How do you hold on to a patch of protein where greasy side chains, exposed backbone and charged groups all lie close together? Leucines want to be covered, but covering them can also take water away from the polar groups next door, which then need new hydrogen-bond partners. That is the problem posed by this site on a leucine-rich repeat domain-containing protein from Gammaproteobacteria. The structures and binding outcomes that follow are computed estimates, and none has been measured.

The target sequence, which may be one domain of the full protein: MAGCKSYSVSLNNNTIYTPLPLFNDFAIGDTHLSDCVEQTINDKKITKAEDLKQLNCSHAGISSLAGLEKFYHLEQINLSENNLQSISALKNFSKLEVLILRKNNLTSAEPLLGMLALRELDVSENVKLACNDLKQLAANTNKDDLKLTLPEQCK

The starting design, a 72-residue minibinder: QNKEREEFLKEAREILSKYVSEEDKELFEAFLEARAESGFKISEEFDYDFDEEDERILRRFIKLLKYKAKKQ

Computed backbone of the complex, before any changes:
Amino acid sequence: MAGCKSYSVSLNNNTIYTPLPLFNDFAIGDTHLSDCVEQTINDKKITKAEDLKQLNCSHAGISSLAGLEKFYHLEQINLSENNLQSISALKNFSKLEVLILRKNNLTSAEPLLGMLALRELDVSENVKLACNDLKQLAANTNKDDLKLTLPEQCK
Amino acid sequence: QNKEREEFLKEAREILSKYVSEEDKELFEAFLEARAESGFKISEEFDYDFDEEDERILRRFIKLLKYKAKKQ
Repeated sequence: MAGCKSYSVSLNNNTIYTPLPLFNDFAIGDTHLSDCVEQTINDKKITKAEDLKQLNCSHAGISSLAGLEKFYHLEQINLSENNLQSISALKNFSKLEVLILRKNNLTSAEPLLGMLALRELDVSENVKLACNDLKQLAANTNKDDLKLTLPEQCK
Repeated sequence: QNKEREEFLKEAREILSKYVSEEDKELFEAFLEARAESGFKISEEFDYDFDEEDERILRRFIKLLKYKAKKQ
């Protein structure tokens, strides 16, 4: 976990140095995702895209991740309880260690096979999710290296 | 233990020399860049430059490449 510290320098009760402005150079089409990302940036005082390491946007009504690609330094993402059918926007998230996708509408786990840094993955309650690539994902990893939570139809 | 690791590294070099698409190479290099402090480099030698996490990632990558080769 890493964040950019901000500080102000004051002289005679006047601030003479202010922190950098919040990061705003992104465009996310899904308004629910955009609102969640913007709130997170504001709450954590994120001034650079690479400083956003953790994102929790569960139960937010999100249907698309398009535009999230700029935040590829994310290490932990919770997108549980949304309406996602695709996670292709996450394909280059090479630092992603925790991905929670419980209760979405995913149908393919193929994009997950290339997420080599994962330590925790929850894809439970994706009732139409095909099991073949999930079985391959489990075969590609040692059980002690990945905490994998599967949907009932793949157990 | 050292025998299993040596056999793995030998297989990994063979697979990486013959099977890696440019897309797969870019994916793996992105993971290595994300872990710059590890010292791991894509090279023909694979000797002493990586930690347990880099080896874990490499092992997953090799298994992914084998899986893709079977699906062609």

The binder meets the target with its second and third helices. Helix 2 lies along target residues S94, K95 and G114 to A117. Helix 3 crosses the target's L113 and L116 and reaches a more polar rim that includes R119, D133, N140 and D145. Each trial modifies the baseline, meaning the best design so far, and is judged against it.

Trial 1 is A30E+F61Q. The binder's A30, in helix 2, makes a backbone hydrogen bond with the target's S94, while F61, in helix 3, rests on the target's L116. Predicted affinity decreases sharply. The variant has no reliable docked arrangement, so its contacts cannot be read. Glutamine is probably a poor cover for leucine, and glutamate may crowd the approach to S94, but either could be responsible.

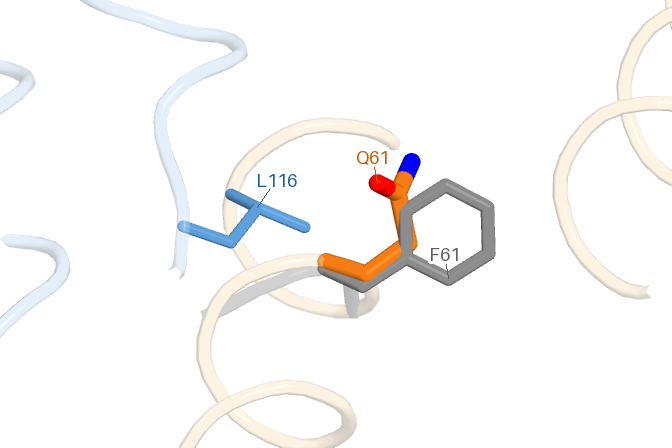
F61Q beside target L116, with the old side chain in gray, the new one in orange and target residues in blue. Only one of the repeated predictions is pictured each time, with dashes for its possible hydrogen bonds; the text follows the consensus of the predictions, so the two can differ.

Trial 2, L64E+K71I, replaces a helix 3 leucine that lies against the target's L113 and a lysine with no lasting target contact. Computed binding goes down a long way, and the model cannot place the binder with confidence. Putting a carboxylate against a leucine is the likelier culprit, since the charge would lose water and gain no partner, though K71I cannot be cleared.

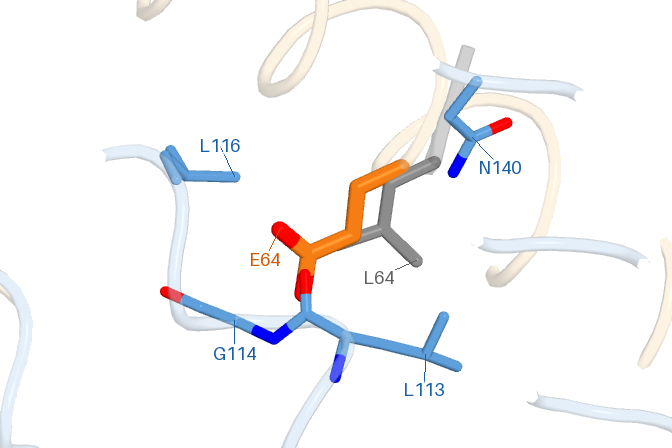
L64E with target residues L113, G114, L116 and N140.

In trial 3, A36G removes a methyl group from a binder loop position that does not engage the target. The modelled interaction gets stronger. G36 makes no contact either, but nearby A34, which starts out against the target's K95, now also touches S94. Glycine allows backbone angles that alanine disfavors, which may help the end of helix 2 settle. A36G joins the baseline.

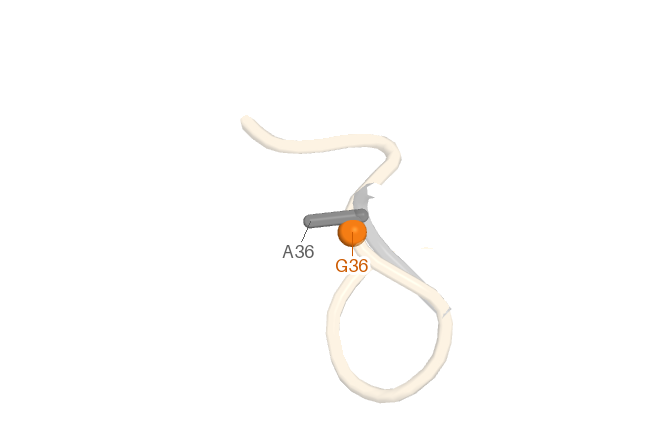
A36G, with no target residue near enough to draw.

Trial 4 is F31H, in helix 2. The phenylalanine spreads across the target's S94 and its loop from G114 to A117. Predicted affinity increases by a large margin. Histidine keeps the contacts with S94 and L116, gives up the others, and forms a hydrogen bond to the backbone of L116. The binder's L27 also regains a contact with G114 that it had at the start. The likely lesson is that exposed backbone suits a flat ring with a polar nitrogen better than a purely hydrocarbon one. F31H is carried forward.

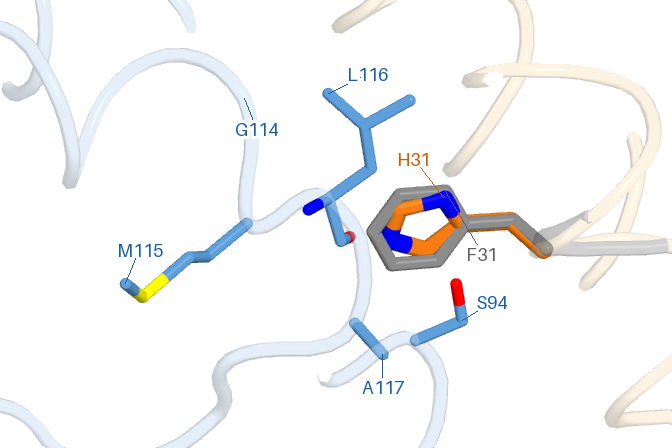
F31H with target residues S94, G114, M115, L116 and A117.

Trial 5 tries R60Y+F61V, neighbors in helix 3. R60 hydrogen-bonds to the backbone of the target's L116, L118 and D145 and leans on L116 and T141, while F61 covers L116. The modelled interaction becomes much weaker, with no dependable binding position. Tyrosine cannot reproduce arginine's fan of hydrogen-bond donors, and valine has less reach than phenylalanine, so both may contribute.

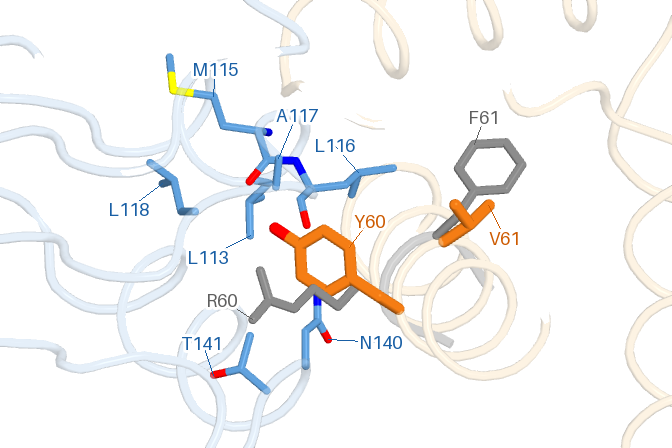
R60Y+F61V laid onto the earlier design's pose, with target residues L113, M115 to L118, N140 and T141.

Trial 6, F40I, changes a binder loop residue with no steady hold on the target. Computed binding stays about the same. Isoleucine also stays out of the interface, suggesting that the aromatic ring is dispensable here. The baseline keeps F40.

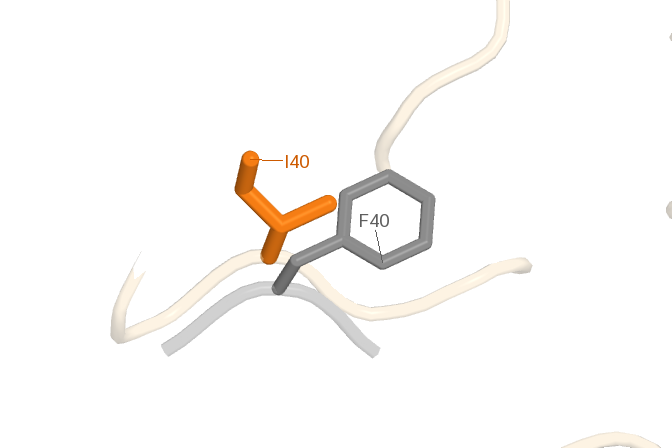
F40I, with no target residue within drawing range.

R60L+L64W, in trial 7, replaces the arginine that bonds to the target's backbone and the leucine that meets the target's L113. Predicted affinity falls steeply, and the docking becomes uncertain. Leucine's side chain has no hydrogen bonds to offer, and tryptophan may be too bulky for position 64. This pair cannot tell us how the loss is shared.

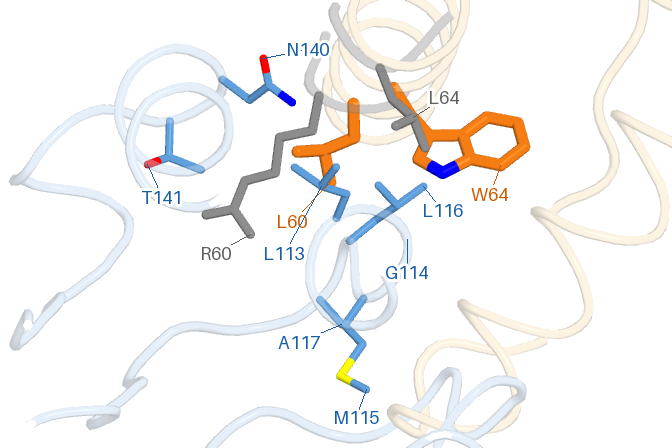
R60L+L64W laid onto the earlier design's pose, with target residues L113 to A117, N140 and T141.

Trial 8 is E23Q, which removes a negative charge from a helix 2 position lacking any regular target contact. The modelled interaction is essentially unchanged. Glutamine finds no partner either, so this charge seems to matter little, and the replacement is left behind.

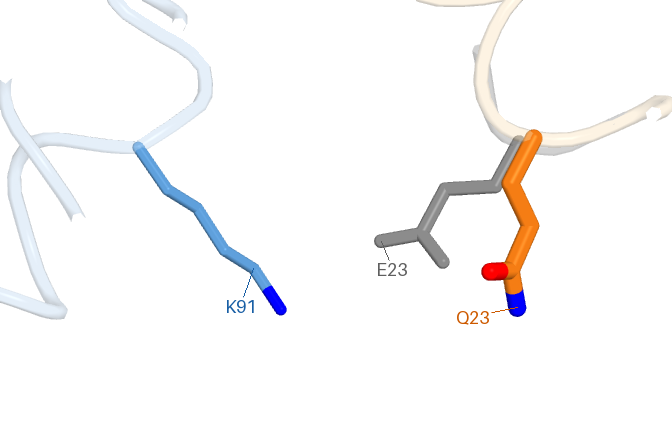
E23Q with target residue K91.

Trial 9, F46E, swaps an aromatic ring for a carboxylate at a binder loop position off the interface. Predicted affinity holds roughly level. E46 stays clear of the target too, which probably explains how so drastic a change in chemistry is tolerated. The baseline remains as it is.

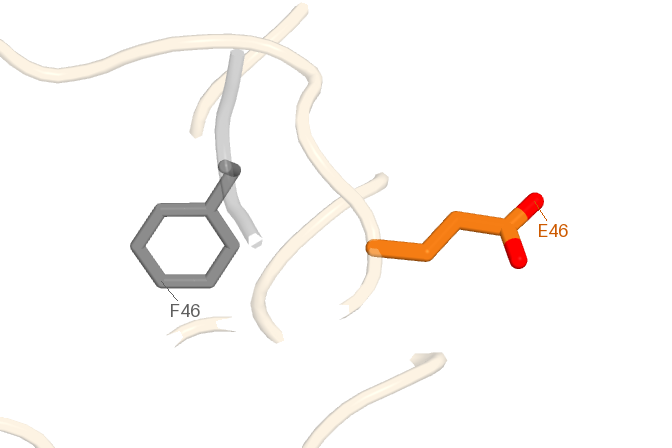
F46E, with the old binder laid onto the new pose and no target residue close enough to show.

Trial 10 makes R56T+K63Y in helix 3. R56 lies against the target's D145 but also near the like charge of its R119, and K63 touches the target's N140. Computed binding goes down. T56 only grazes D145, Y63 keeps the N140 contact, and the binder's R60 adds a hydrogen bond to T141. Losing a long, positive side chain beside D145 may cost more than is gained by easing repulsion from R119, although the tyrosine could share the blame.

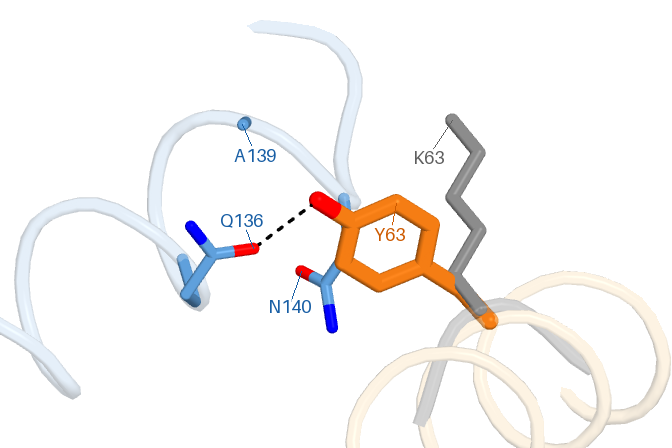
K63Y with target residues Q136, A139 and N140.

Trial 11 is R60F+L64A, again changing the binder's link to the backbone of L116, L118 and D145 along with its contact on L113. The modelled interaction gets far weaker, and no trustworthy complex emerges. Phenylalanine cannot donate arginine's hydrogen bonds, and alanine probably leaves a gap over L113. Tyrosine, leucine and phenylalanine at position 60 have now all accompanied large losses, though always with a second replacement.

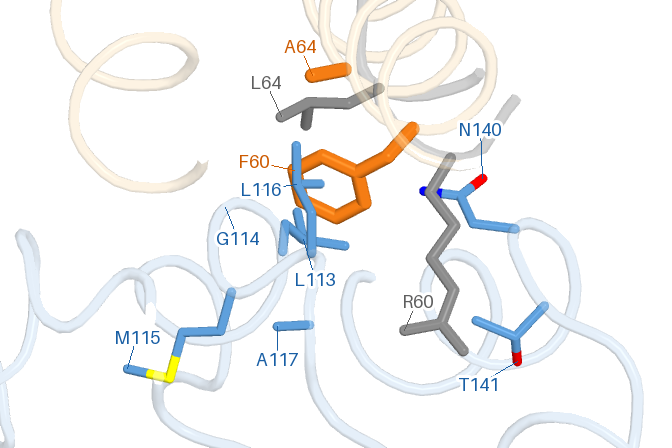
R60F+L64A laid onto the earlier design's pose, with target residues L113 to A117, N140 and T141.

Trial 12 combines E33R+F40I, a charge reversal in helix 2 and the loop replacement from trial 6. Neither original residue holds a target contact. Predicted affinity increases. The new side chains make no steady contact either, so the interface does not explain the gain. Because F40I alone made little difference, the result points to E33R or to the two acting together. Both enter the baseline.

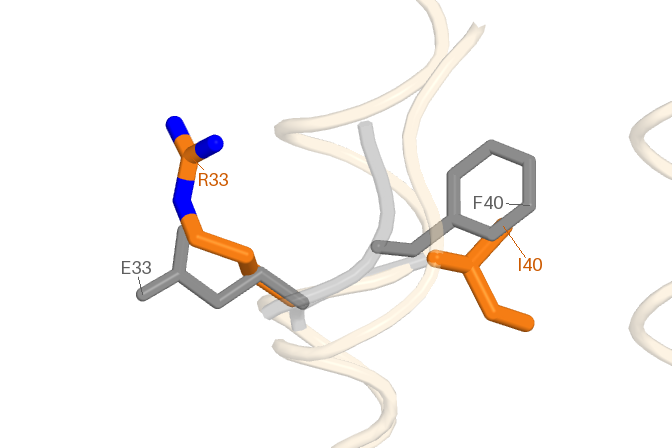
E33R+F40I, with no target residue near enough to appear.

In trial 13, K25L replaces a helix 2 lysine that does not engage the target. Computed binding goes down. Leucine makes no contact either, leaving the cause unclear, though the lysine's charge may matter within the binder itself. K25 stays.

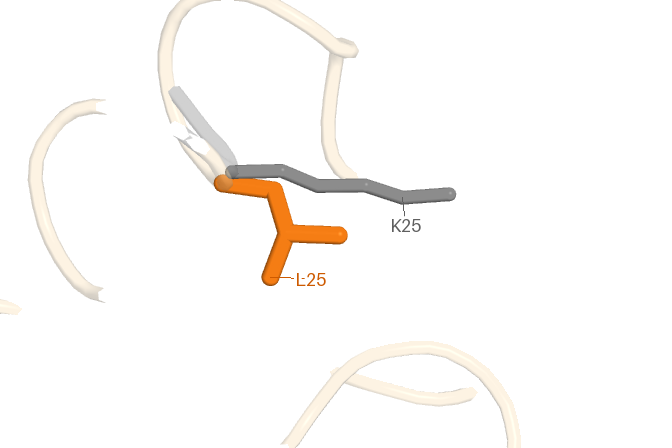
K25L, with no target residue in drawing range.

Trial 14 is F8I, in helix 1, where the phenylalanine has no sustained contact with the target. Predicted affinity decreases greatly. I8 is likewise off the interface, so any explanation is indirect. Perhaps the ring helps hold the binder's helices together in a way that a smaller, branched side chain cannot.

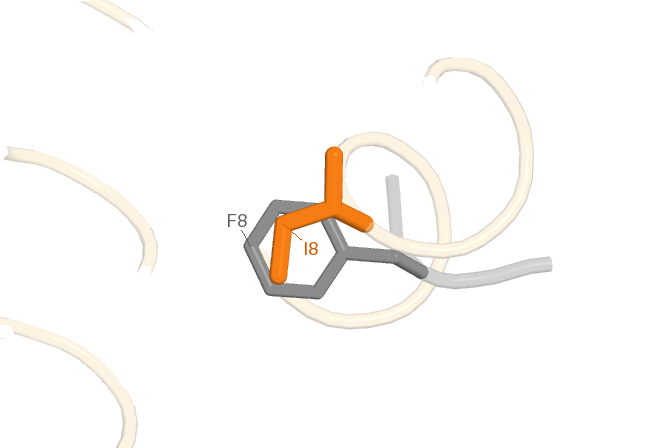
F8I, with no target residue close enough to draw.

Trial 15, F28I, makes the same swap in helix 2, at another position with no consistent target contact. The modelled interaction gets weaker. Isoleucine brushes the target's L116, but that brings no net benefit. F28 may support the contacting helices from within, and isoleucine is also less comfortable in a helix.

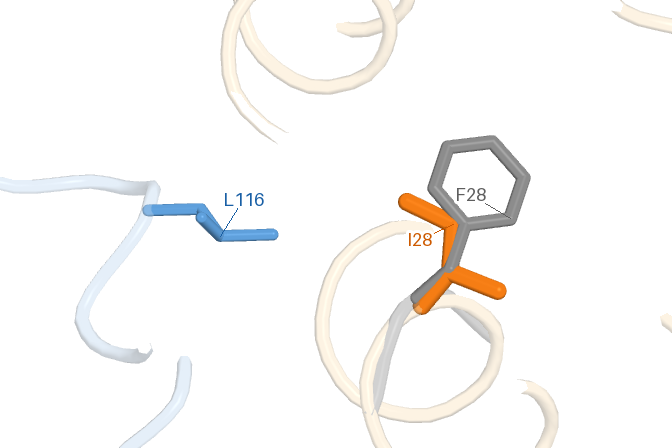
F28I with target residue L116.

Trial 16 tests F28I+L64F, pairing that replacement with a change to the leucine lying on the target's L113. Computed binding drops a long way. I28 again just reaches L116, and F64 still rests on L113. The loss exceeds that of F28I alone, suggesting that L64F adds a cost of its own. A rigid ring may preserve the contact while fitting the space less well.

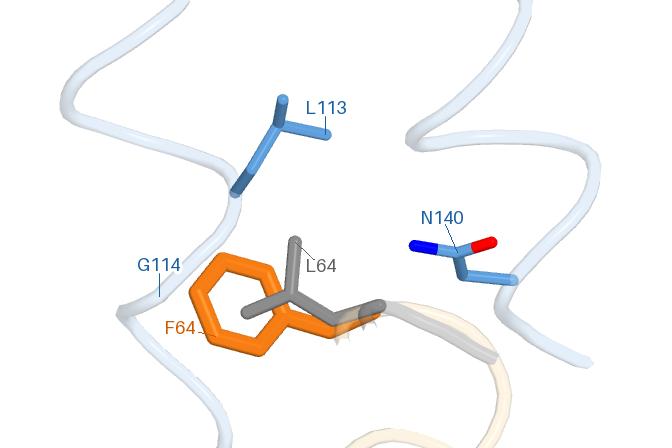
L64F with target residues L113, G114 and N140.

The best design overall is the one from trial 12, F31H+E33R+A36G+F40I relative to the start. Its predicted affinity is much higher than the starting design's, and its interface is modelled with confidence.

The final sequence: QNKEREEFLKEAREILSKYVSEEDKELFEAHLRARGESGIKISEEFDYDFDEEDERILRRFIKLLKYKAKKQ

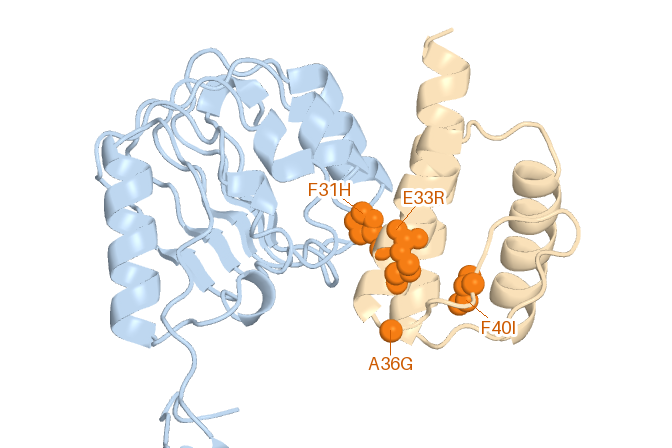
The whole final complex, with the target in pale blue, the binder in pale orange and side chains that differ from the start as orange spheres.

So what does this target want? The predictions favor a binder that covers its leucines while supplying hydrogen bonds to the backbone around them. The target's L116 is the center, with binder residues I57 and F61 against its side chain and H31 and R60 bonded to its backbone. Histidine at 31 is the clearest single gain. Arginine looks preferable at 60, where it also reaches L118 and D145, and leucine at 64, where it meets L113, although neither was replaced alone.

Around that center, the modelled binder sets L27 against the target's G114 and the small A34 against S94 and K95. Long, charged or polar side chains serve the rim: E53 and R56 form salt bridges with the target's R119 and D145 respectively, K63 touches N140, and Y67 lies on L113 and Q136 while hydrogen-bonding to D133.

Away from the interface, the predictions favor glycine at 36 and arginine at 33, tested alongside I40, and they favor keeping F8, K25 and F28. Positions 23, 40 and 46 tolerate the replacements tried. The changes they suggest avoiding are a ring or hydrocarbon in place of R60, a polar or smaller residue at 61, a charged, tiny or bulky one at 64, and the R56T+K63Y pair at the rim.